The only tyrosine in the target, a mobile element protein from Bradyrhizobium, lies toward one end of a binding site formed by helices and an N-terminal loop. The binder is a nanobody of 121 residues. Every structure and binding outcome described here is predicted by computation, and none is measured.

Target sequence: MRPNKRNRKKVTFLTADQLEEQADAAASEAKQLPDGEAKQDALRSAAQLRVYATMKRALTPQTVKSKW

Starting nanobody: QVQLVESGGGVVQPGRSLRLSCAASGFLIRFRVMGWYRQAPGKQRELVASIMPFSDEAYYADSVKGRFTISRDNSKNTMYLQMNSLKPEDTAVYYCAKMDFGGGGFGPSVWGQGTQVTVSS

This is the structural model for those sequences.
């Protein structure tokens, strides 16, 4: 390990819950974009953030895999 | 239509700094996980840093942590890599990447053409 654990700095790895909040915010904001490729990409990204949150929750060391 | 263009590379002496830019078009970086990768001659392309949408939480490879800072300016649709305390081992072509889910999981789907960074005395 690097020499100082407190030097994680506000290590701000988002929790699964925080990633889901980002996914919800992204979806809501993307729906307001004009129709077109940018809107579709933004909606796809929101869905992908939710998938990422699900994967992170499943891989959390103290989490029992209760699903997926 | 999706395009990424890197700039800001160059030749610098060890200990100096460079700032790379990645201008995006065809999508909004505000909504995307974005990454910087680098490839030294004869080596595989490796992740250097990535940044989350909205929160701007960043991840760094251990080799650059504390020296490099990833950031973005959503109004310019541009991502940056501030590289401080450069070392000869940072010599590589640097690529920005749009991150996406694919068959192999979450990772780069679109690359820029790259910008050369050379650190030599």
């Amino acid at each position: 390990m690097r020499p100082n654990k407190r030097n994680r700095k506000k290590v701000t790895f988002l929790t699964a819950d925080q990633l889901e909040e980002q996914a919800d915010a992204a979806a809501s904001e993307a729906k307001q974009l004009p129709d077109g490729e940018a809107k579709q990409d933004a909606l796809r990204s929101a869905a992908q953030l939710r998938v990422y949150a699900t994967m992170k929750r499943a891989l959390t060391p103290q989490t029992v895999k209760s699903k997926w | 239509q999706v395009q990424l263009v890197e700039s800001g590379g160059g030749v610098v002496q060890p200990g100096r700094s460079l700032r790379l830019s990645c201008a995006a078009s065809g999508f909004l970086i505000r909504f995307r996980v974005m990454g910087w990768y680098r490839q030294a001659p004869g080596k595989q392309r490796e992740l250097v840093a990535s940044i989350m949408p909205f929160s701007d939480e960043a991840y760094y490879a251990d080799s650059v942590k504390g020296r490099f800072t990833i950031s973005r300016d959503n109004s310019k649709n541009t991502m940056y890599l501030q590289m401080n305390s450069l070392k000869p081992e940072d010599t590589a072509v640097y690529y920005c990447a749009k991150m996406d889910f694919g068959g192999g999981g979450f990772g780069p789907s679109v690359w820029g053409q790259g910008t050369q960074v050379t650190v030599s005395s």

Numbering runs sequentially along each chain, without an antibody scheme. In the starting model, CDR1 lies across the helices, pairing binder R30 with target E29 and binder R32 with target D41. CDR2 reaches the target's loop, and F101 of CDR3 rests against the tyrosine, Y52. Each round mutates the reference, the best design so far, beginning with this nanobody.

## Round 1: Y59W

Y59W, in CDR2, ranks far better and becomes the reference. Tyrosine contacts F13 of the target's loop, whereas tryptophan covers both V11 and F13. New contacts also join binder S50 to the target's V11 backbone, M52 to target T12, and the G103 backbone to target R8. In this background, the larger ring may help seat the loop.

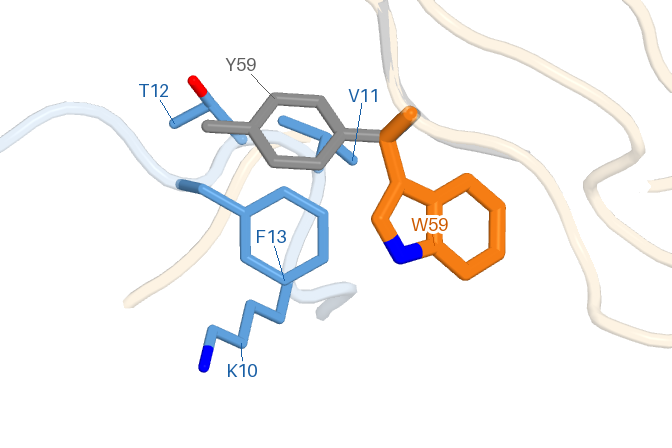
Y59W beside target K10, V11, T12 and F13, with the old side chain gray, the new one orange and target residues blue. Only one of the repeated predictions is pictured each time, with dashes for its possible hydrogen bonds; a bond that most other predictions lack is treated as absent in the text.

## Round 2: R30G/R32Y/D100S

R30G/R32Y/D100S is expected to hurt greatly. The reference's CDR1 arginines form salt bridges with target E29 and D41, and both R32 and D100 of CDR3 hydrogen-bond to target Q48. The variant cannot be placed reliably. Lost charge pairing is a plausible cause, though the mutations' effects are not separable.

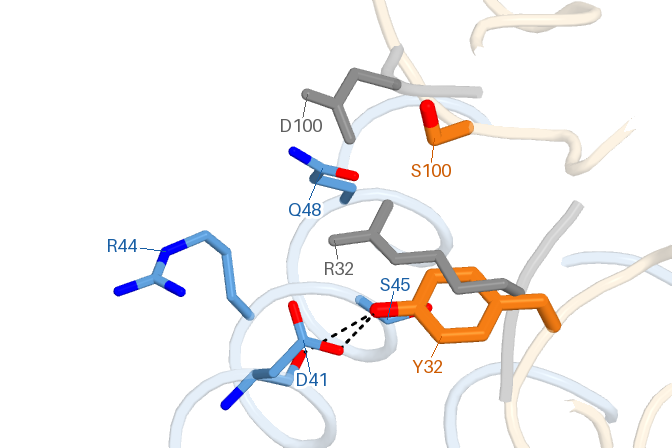
R32Y and D100S with target D41, R44, S45 and Q48.

## Round 3: R30H/R32I/W59L

With R30H/R32I/W59L, the modelled interaction gets much weaker, and no dependable complex emerges. Mostly neutral histidine and nonpolar isoleucine are unlikely to replace the salt bridges to target E29 and D41. Leucine also removes the aromatic face that covers target V11 and F13.

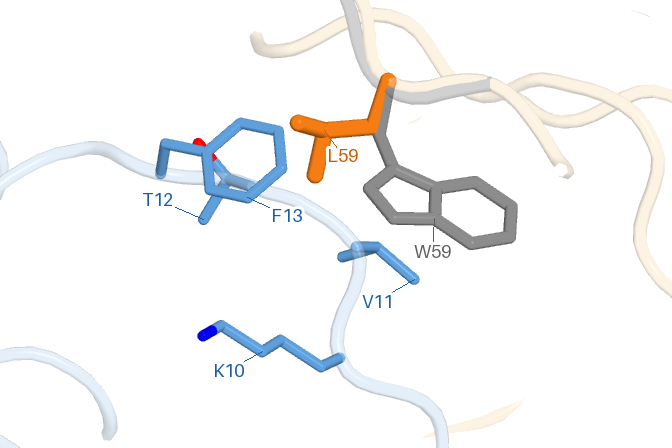
W59L overlaid on the reference pose, near target V11 and F13.

## Round 4: W59Y/G103F/G104Y

W59Y/G103F/G104Y ranks about the same, so the reference stays. Binder Y59 now lies against target K10, V11 and F13. Neither new CDR3 ring finds a lasting contact, and the backbone hydrogen bond from position 103 to target R8 disappears. In this combination, both that bond and the tryptophan appear dispensable.

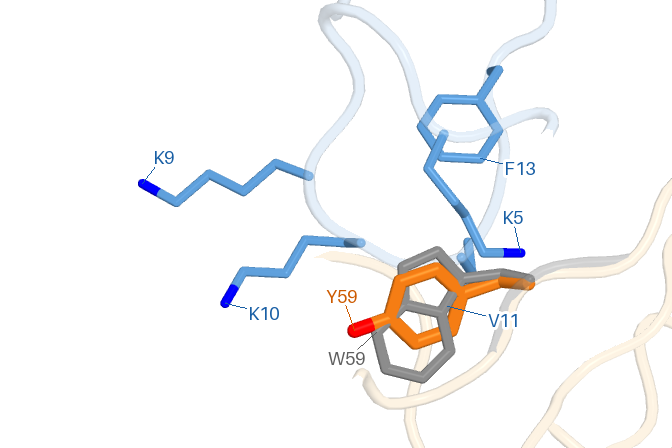
W59Y with target K5, K9, K10, V11 and F13.

## Round 5: R30K

R30K ranks far worse. Arginine forms a salt bridge with target E29, while the lysine variant has no trustworthy placement despite keeping the charge. Arginine's longer reach and flat guanidinium group, which can engage both oxygens of a carboxylate, may be what suits this glutamate.

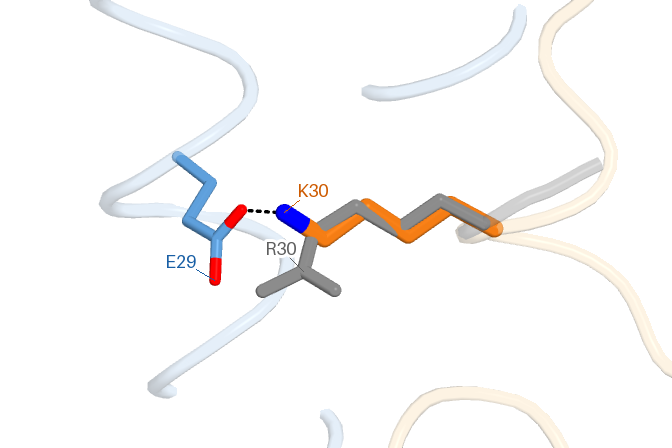
R30K beside target E29.

## Round 6: F101R

F101R, in CDR3, makes the modelled interaction much weaker. Phenylalanine nestles among target Q48, V51, Y52 and M55, with its backbone hydrogen-bonded to Q48. With arginine, the binder's position becomes uncertain, probably because this largely nonpolar patch offers little compensation for burying a charge.

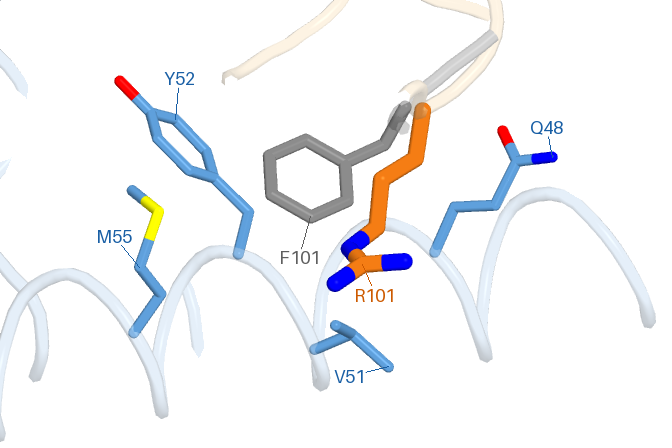
F101R overlaid on the reference pose, with target Q48, V51, Y52 and M55.

## Round 7: R32K

R32K is expected to hurt severely. Although close to the target's positively charged R44, binder R32 pairs with target D41, lies against S45 and hydrogen-bonds to Q48. Lysine yields no reliable arrangement, suggesting that its single amino group cannot serve these partners at once.

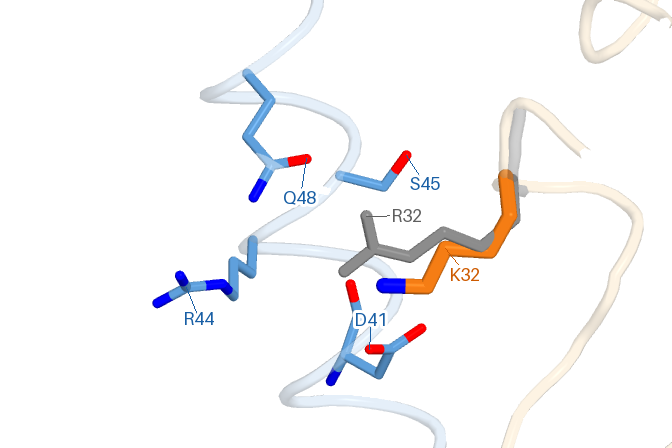
R32K overlaid on the reference pose, with target D41, R44, S45 and Q48.

## Round 8: G103Q

G103Q ranks far worse. Glycine's backbone bond to target R8 is lost, and glutamine makes no stable contact in return. Binder S50 and W59 also lose target V11, and M52 loses T12. A looser hold on the target's loop may explain the result. Bulk alone does not, since round 4 accommodates phenylalanine here alongside other mutations.

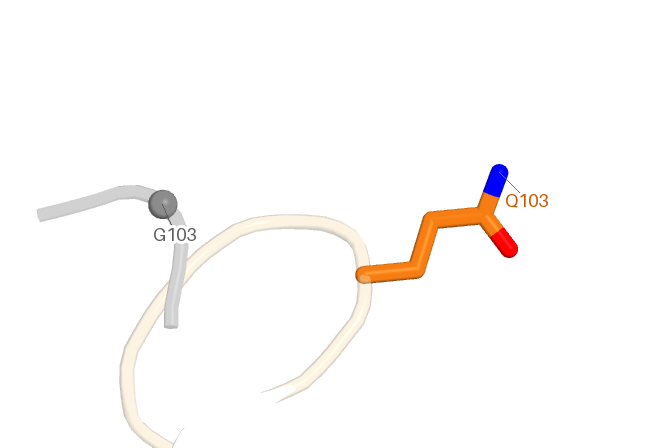
G103Q, with no target residue near enough to be drawn.

## Round 9: R30N/F31H/R32D

The modelled interaction gets far weaker with R30N/F31H/R32D, and the docking is unresolved. In the reference, F31 sits among target A26, E29, A30, L33 and A42, a mostly nonpolar surface that probably suits histidine less well. Both flanking arginines are removed too, and aspartate would face the like charge of target D41.

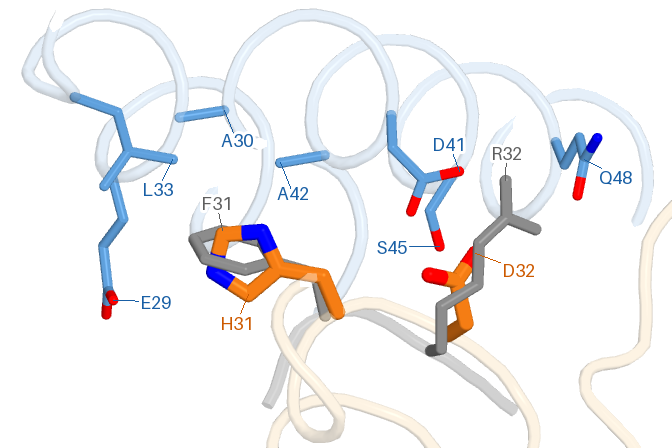
F31H and R32D overlaid on the reference pose, with target E29, A30, L33, D41, A42, S45 and Q48.

## Round 10: R32F/V33N/M99K

R32F/V33N/M99K ranks much worse. Binder F32 touches target D41 and S45 but lacks arginine's salt bridge and hydrogen bond. Binder V33 and M99 only graze the target, near V11, and their polar replacements hold no contact. The nanobody shifts, separating F27 from target D41, and S50 and M52 from their partners in the target's loop.

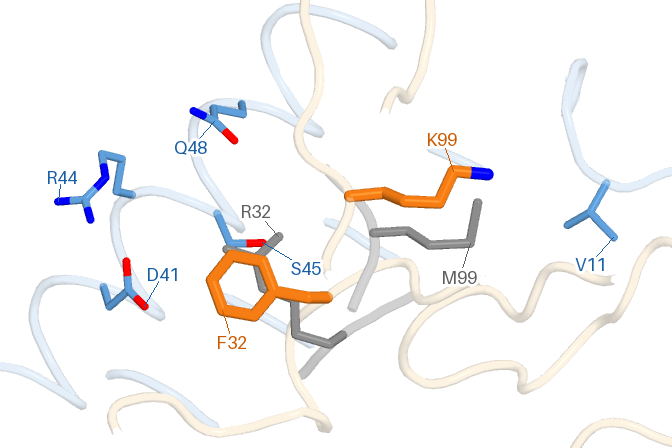
R32F and M99K with target V11, D41, R44, S45 and Q48.

## Round 11: P53S/E57L/G103Y

P53S/E57L/G103Y is expected to hurt considerably. In the reference, P53 meets target L49, E57 meets target L14, and G103 bonds to target R8. Replacing proline may loosen CDR2 and remove a nonpolar contact, but the predicted complex is too uncertain to show which mutation matters.

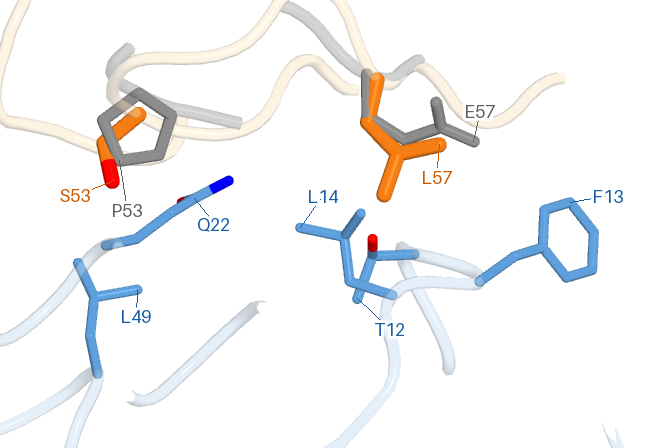
E57L and P53S overlaid on the reference pose, with target T12, F13, L14, Q22 and L49.

## Round 12: R32H/M99Y/G104S

R32H/M99Y/G104S ranks far worse and gives no well-defined binding mode. Histidine is probably too short and too weakly charged to link target D41 and Q48 as arginine does. Binder M99 and G104 make only glancing contacts, although mutating them could still alter the shape of CDR3.

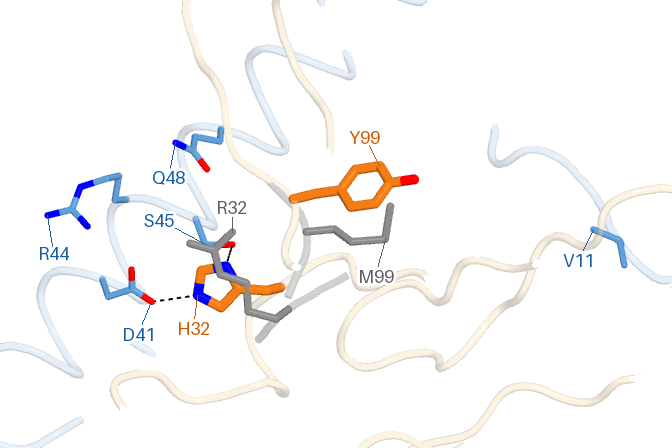
R32H and M99Y with target V11, D41, R44, S45 and Q48.

## Round 13: W59Y/D100Q/G107Q

W59Y/D100Q/G107Q is expected to help, and all three mutations pass into the new reference. The ring at position 59 moves from target V11 and F13 to K10 and V11. In CDR3, Q100 only brushes target Q48, giving up aspartate's hydrogen bond, and Q107 has no steady partner where glycine skims target N7. Binder R30 adds packing against target E29. These modest changes do not clearly explain the gain.

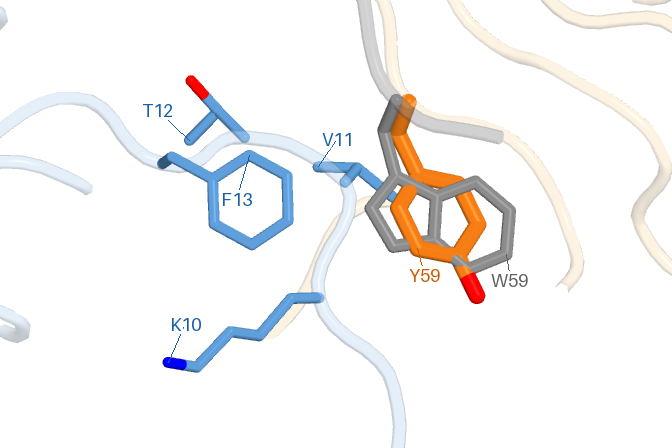
W59Y with target K10, V11, T12 and F13.

## Round 14: R32Y

Against the new reference, R32Y ranks far worse, and the binder's placement is unreliable. Tyrosine can donate a hydrogen bond, but it cannot reproduce arginine's salt bridge to target D41, and its rigid ring may fit poorly between S45 and Q48. This mutation, part of round 2, is thus damaging even alone.

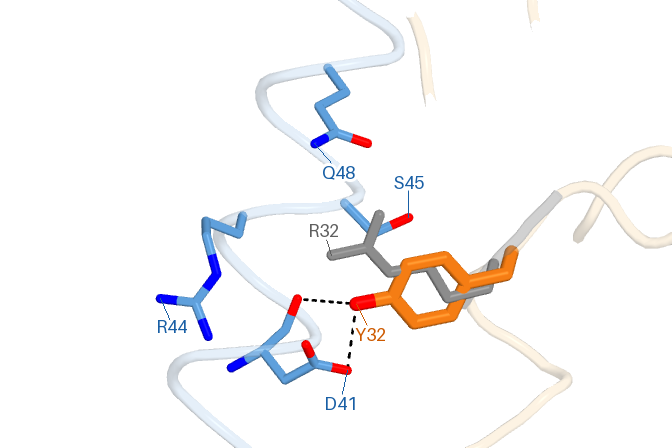
R32Y with target D41, R44, S45 and Q48.

## Round 15: L28W/M52L/F101L

L28W/M52L/F101L leaves the modelled interaction much weaker. Position 28 trades target L33 for E37 and D41 while keeping A38, and position 52 moves from target T12 to L14. Binder L101 retains target V51 and Y52 but loses Q48 and M55. The whole nanobody shifts, drawing F31 away from target A26, perhaps to accommodate the bulky tryptophan.

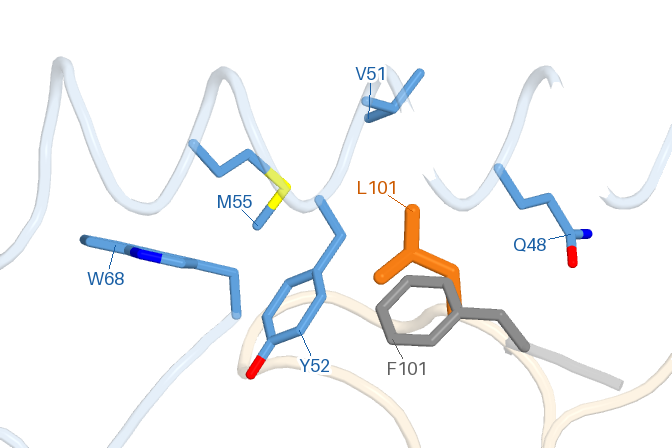
F101L with target Q48, V51, Y52, M55 and W68.

## Round 16: F31T/F54W/E57D

F31T/F54W/E57D is expected to hurt sharply, with no convincing complex predicted. Threonine would fill little of the space F31 occupies, and tryptophan may crowd target A25, A26 and E29, where F54 rests. Binder E57 hydrogen-bonds to target T12 and the F13 backbone in the reference, and the shorter aspartate may not reach them.

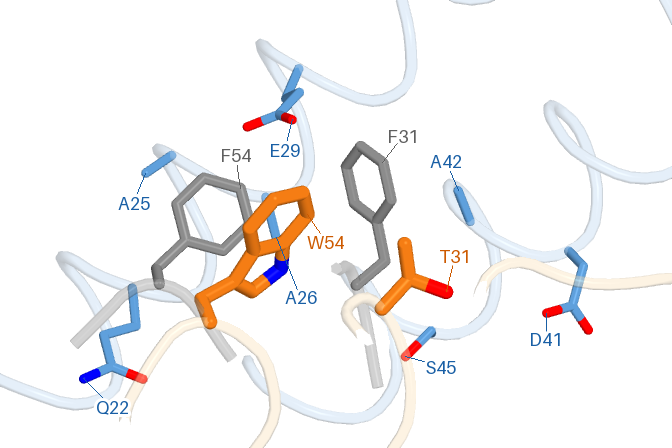
F31T and F54W with target Q22, A25, A26, E29, D41, A42 and S45.

## Round 17: R32Q

R32Q ranks worse. Glutamine hydrogen-bonds to target S45 but gives up arginine's links to D41 and Q48. Binder F31 loses its backbone bond to target S45, while M52 and Y59 lose target T12 and K10, respectively. A neutral amide seems to replace only part of what arginine provides.

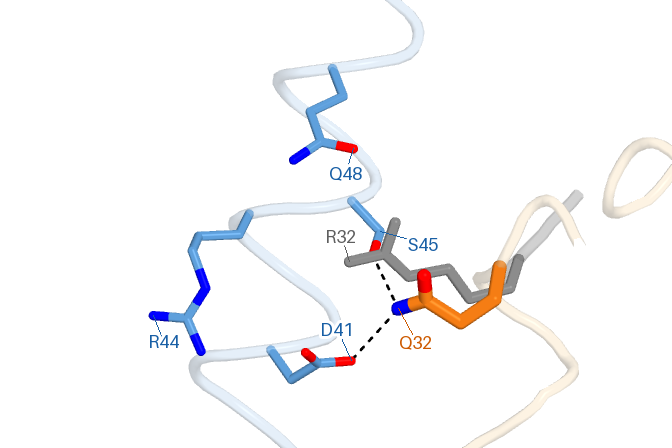
R32Q with target D41, R44, S45 and Q48.

## Round 18: F101L

F101L leaves the modelled interaction essentially unchanged, and the reference keeps phenylalanine. Leucine preserves the backbone bond to target Q48 and the packing against Q48, V51, Y52 and M55, although binder F106 loses target V11. The patch apparently accepts an aliphatic side chain, so the loss in round 15 likely involves the other mutations.

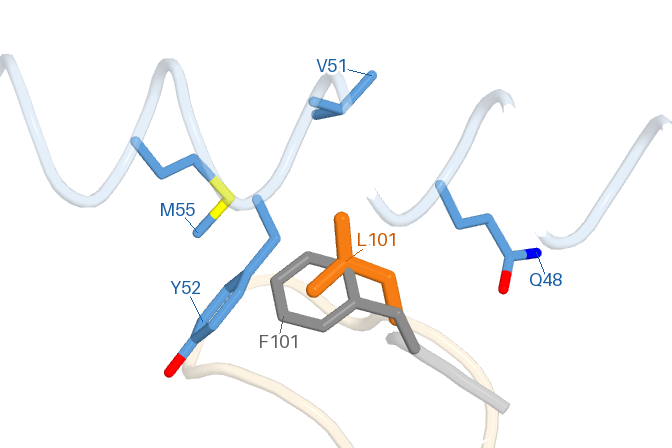
F101L with target Q48, V51, Y52 and M55.

## The resulting design and the target's preferences

The best design comes from round 13 and ranks far better than the start. Because position 59 returns to tyrosine, its net change is just D100Q/G107Q. Neither glutamine makes a firm contact or is tested alone, so their benefit may be indirect and cannot be assigned to either one.

Final nanobody: QVQLVESGGGVVQPGRSLRLSCAASGFLIRFRVMGWYRQAPGKQRELVASIMPFSDEAYYADSVKGRFTISRDNSKNTMYLQMNSLKPEDTAVYYCAKMQFGGGGFQPSVWGQGTQVTVSS

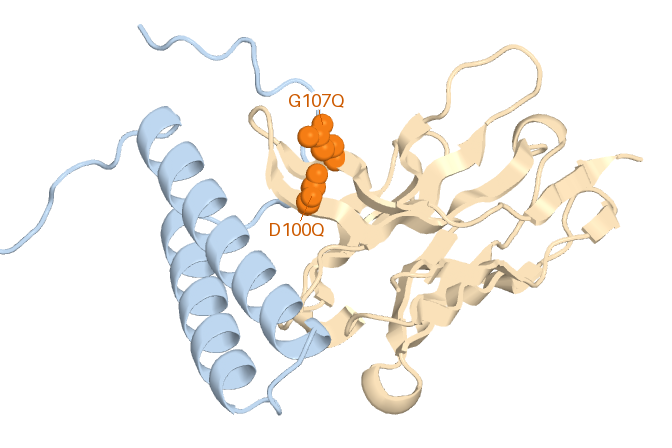
The final complex, with the target pale blue, the binder pale orange and the side chains that differ from the start as orange spheres.

The predictions favor arginine at binder position 30, facing target E29, and at position 32, spanning target D41, S45 and Q48. Between them, F31 covers a nonpolar surface, although it is only ever mutated in combinations. Position 101 suits a hydrophobic side chain, phenylalanine or leucine, against target V51, Y52 and M55. Along the target's loop, the favored designs carry tyrosine or tryptophan at position 59, depending on the background, and retain M52 and E57.

The models argue against replacing either arginine, even with lysine, and against arginine at position 101 or glutamine at position 103. Combinations that enlarge L28 or F54, or replace P53, also rank poorly, with the individual causes unresolved.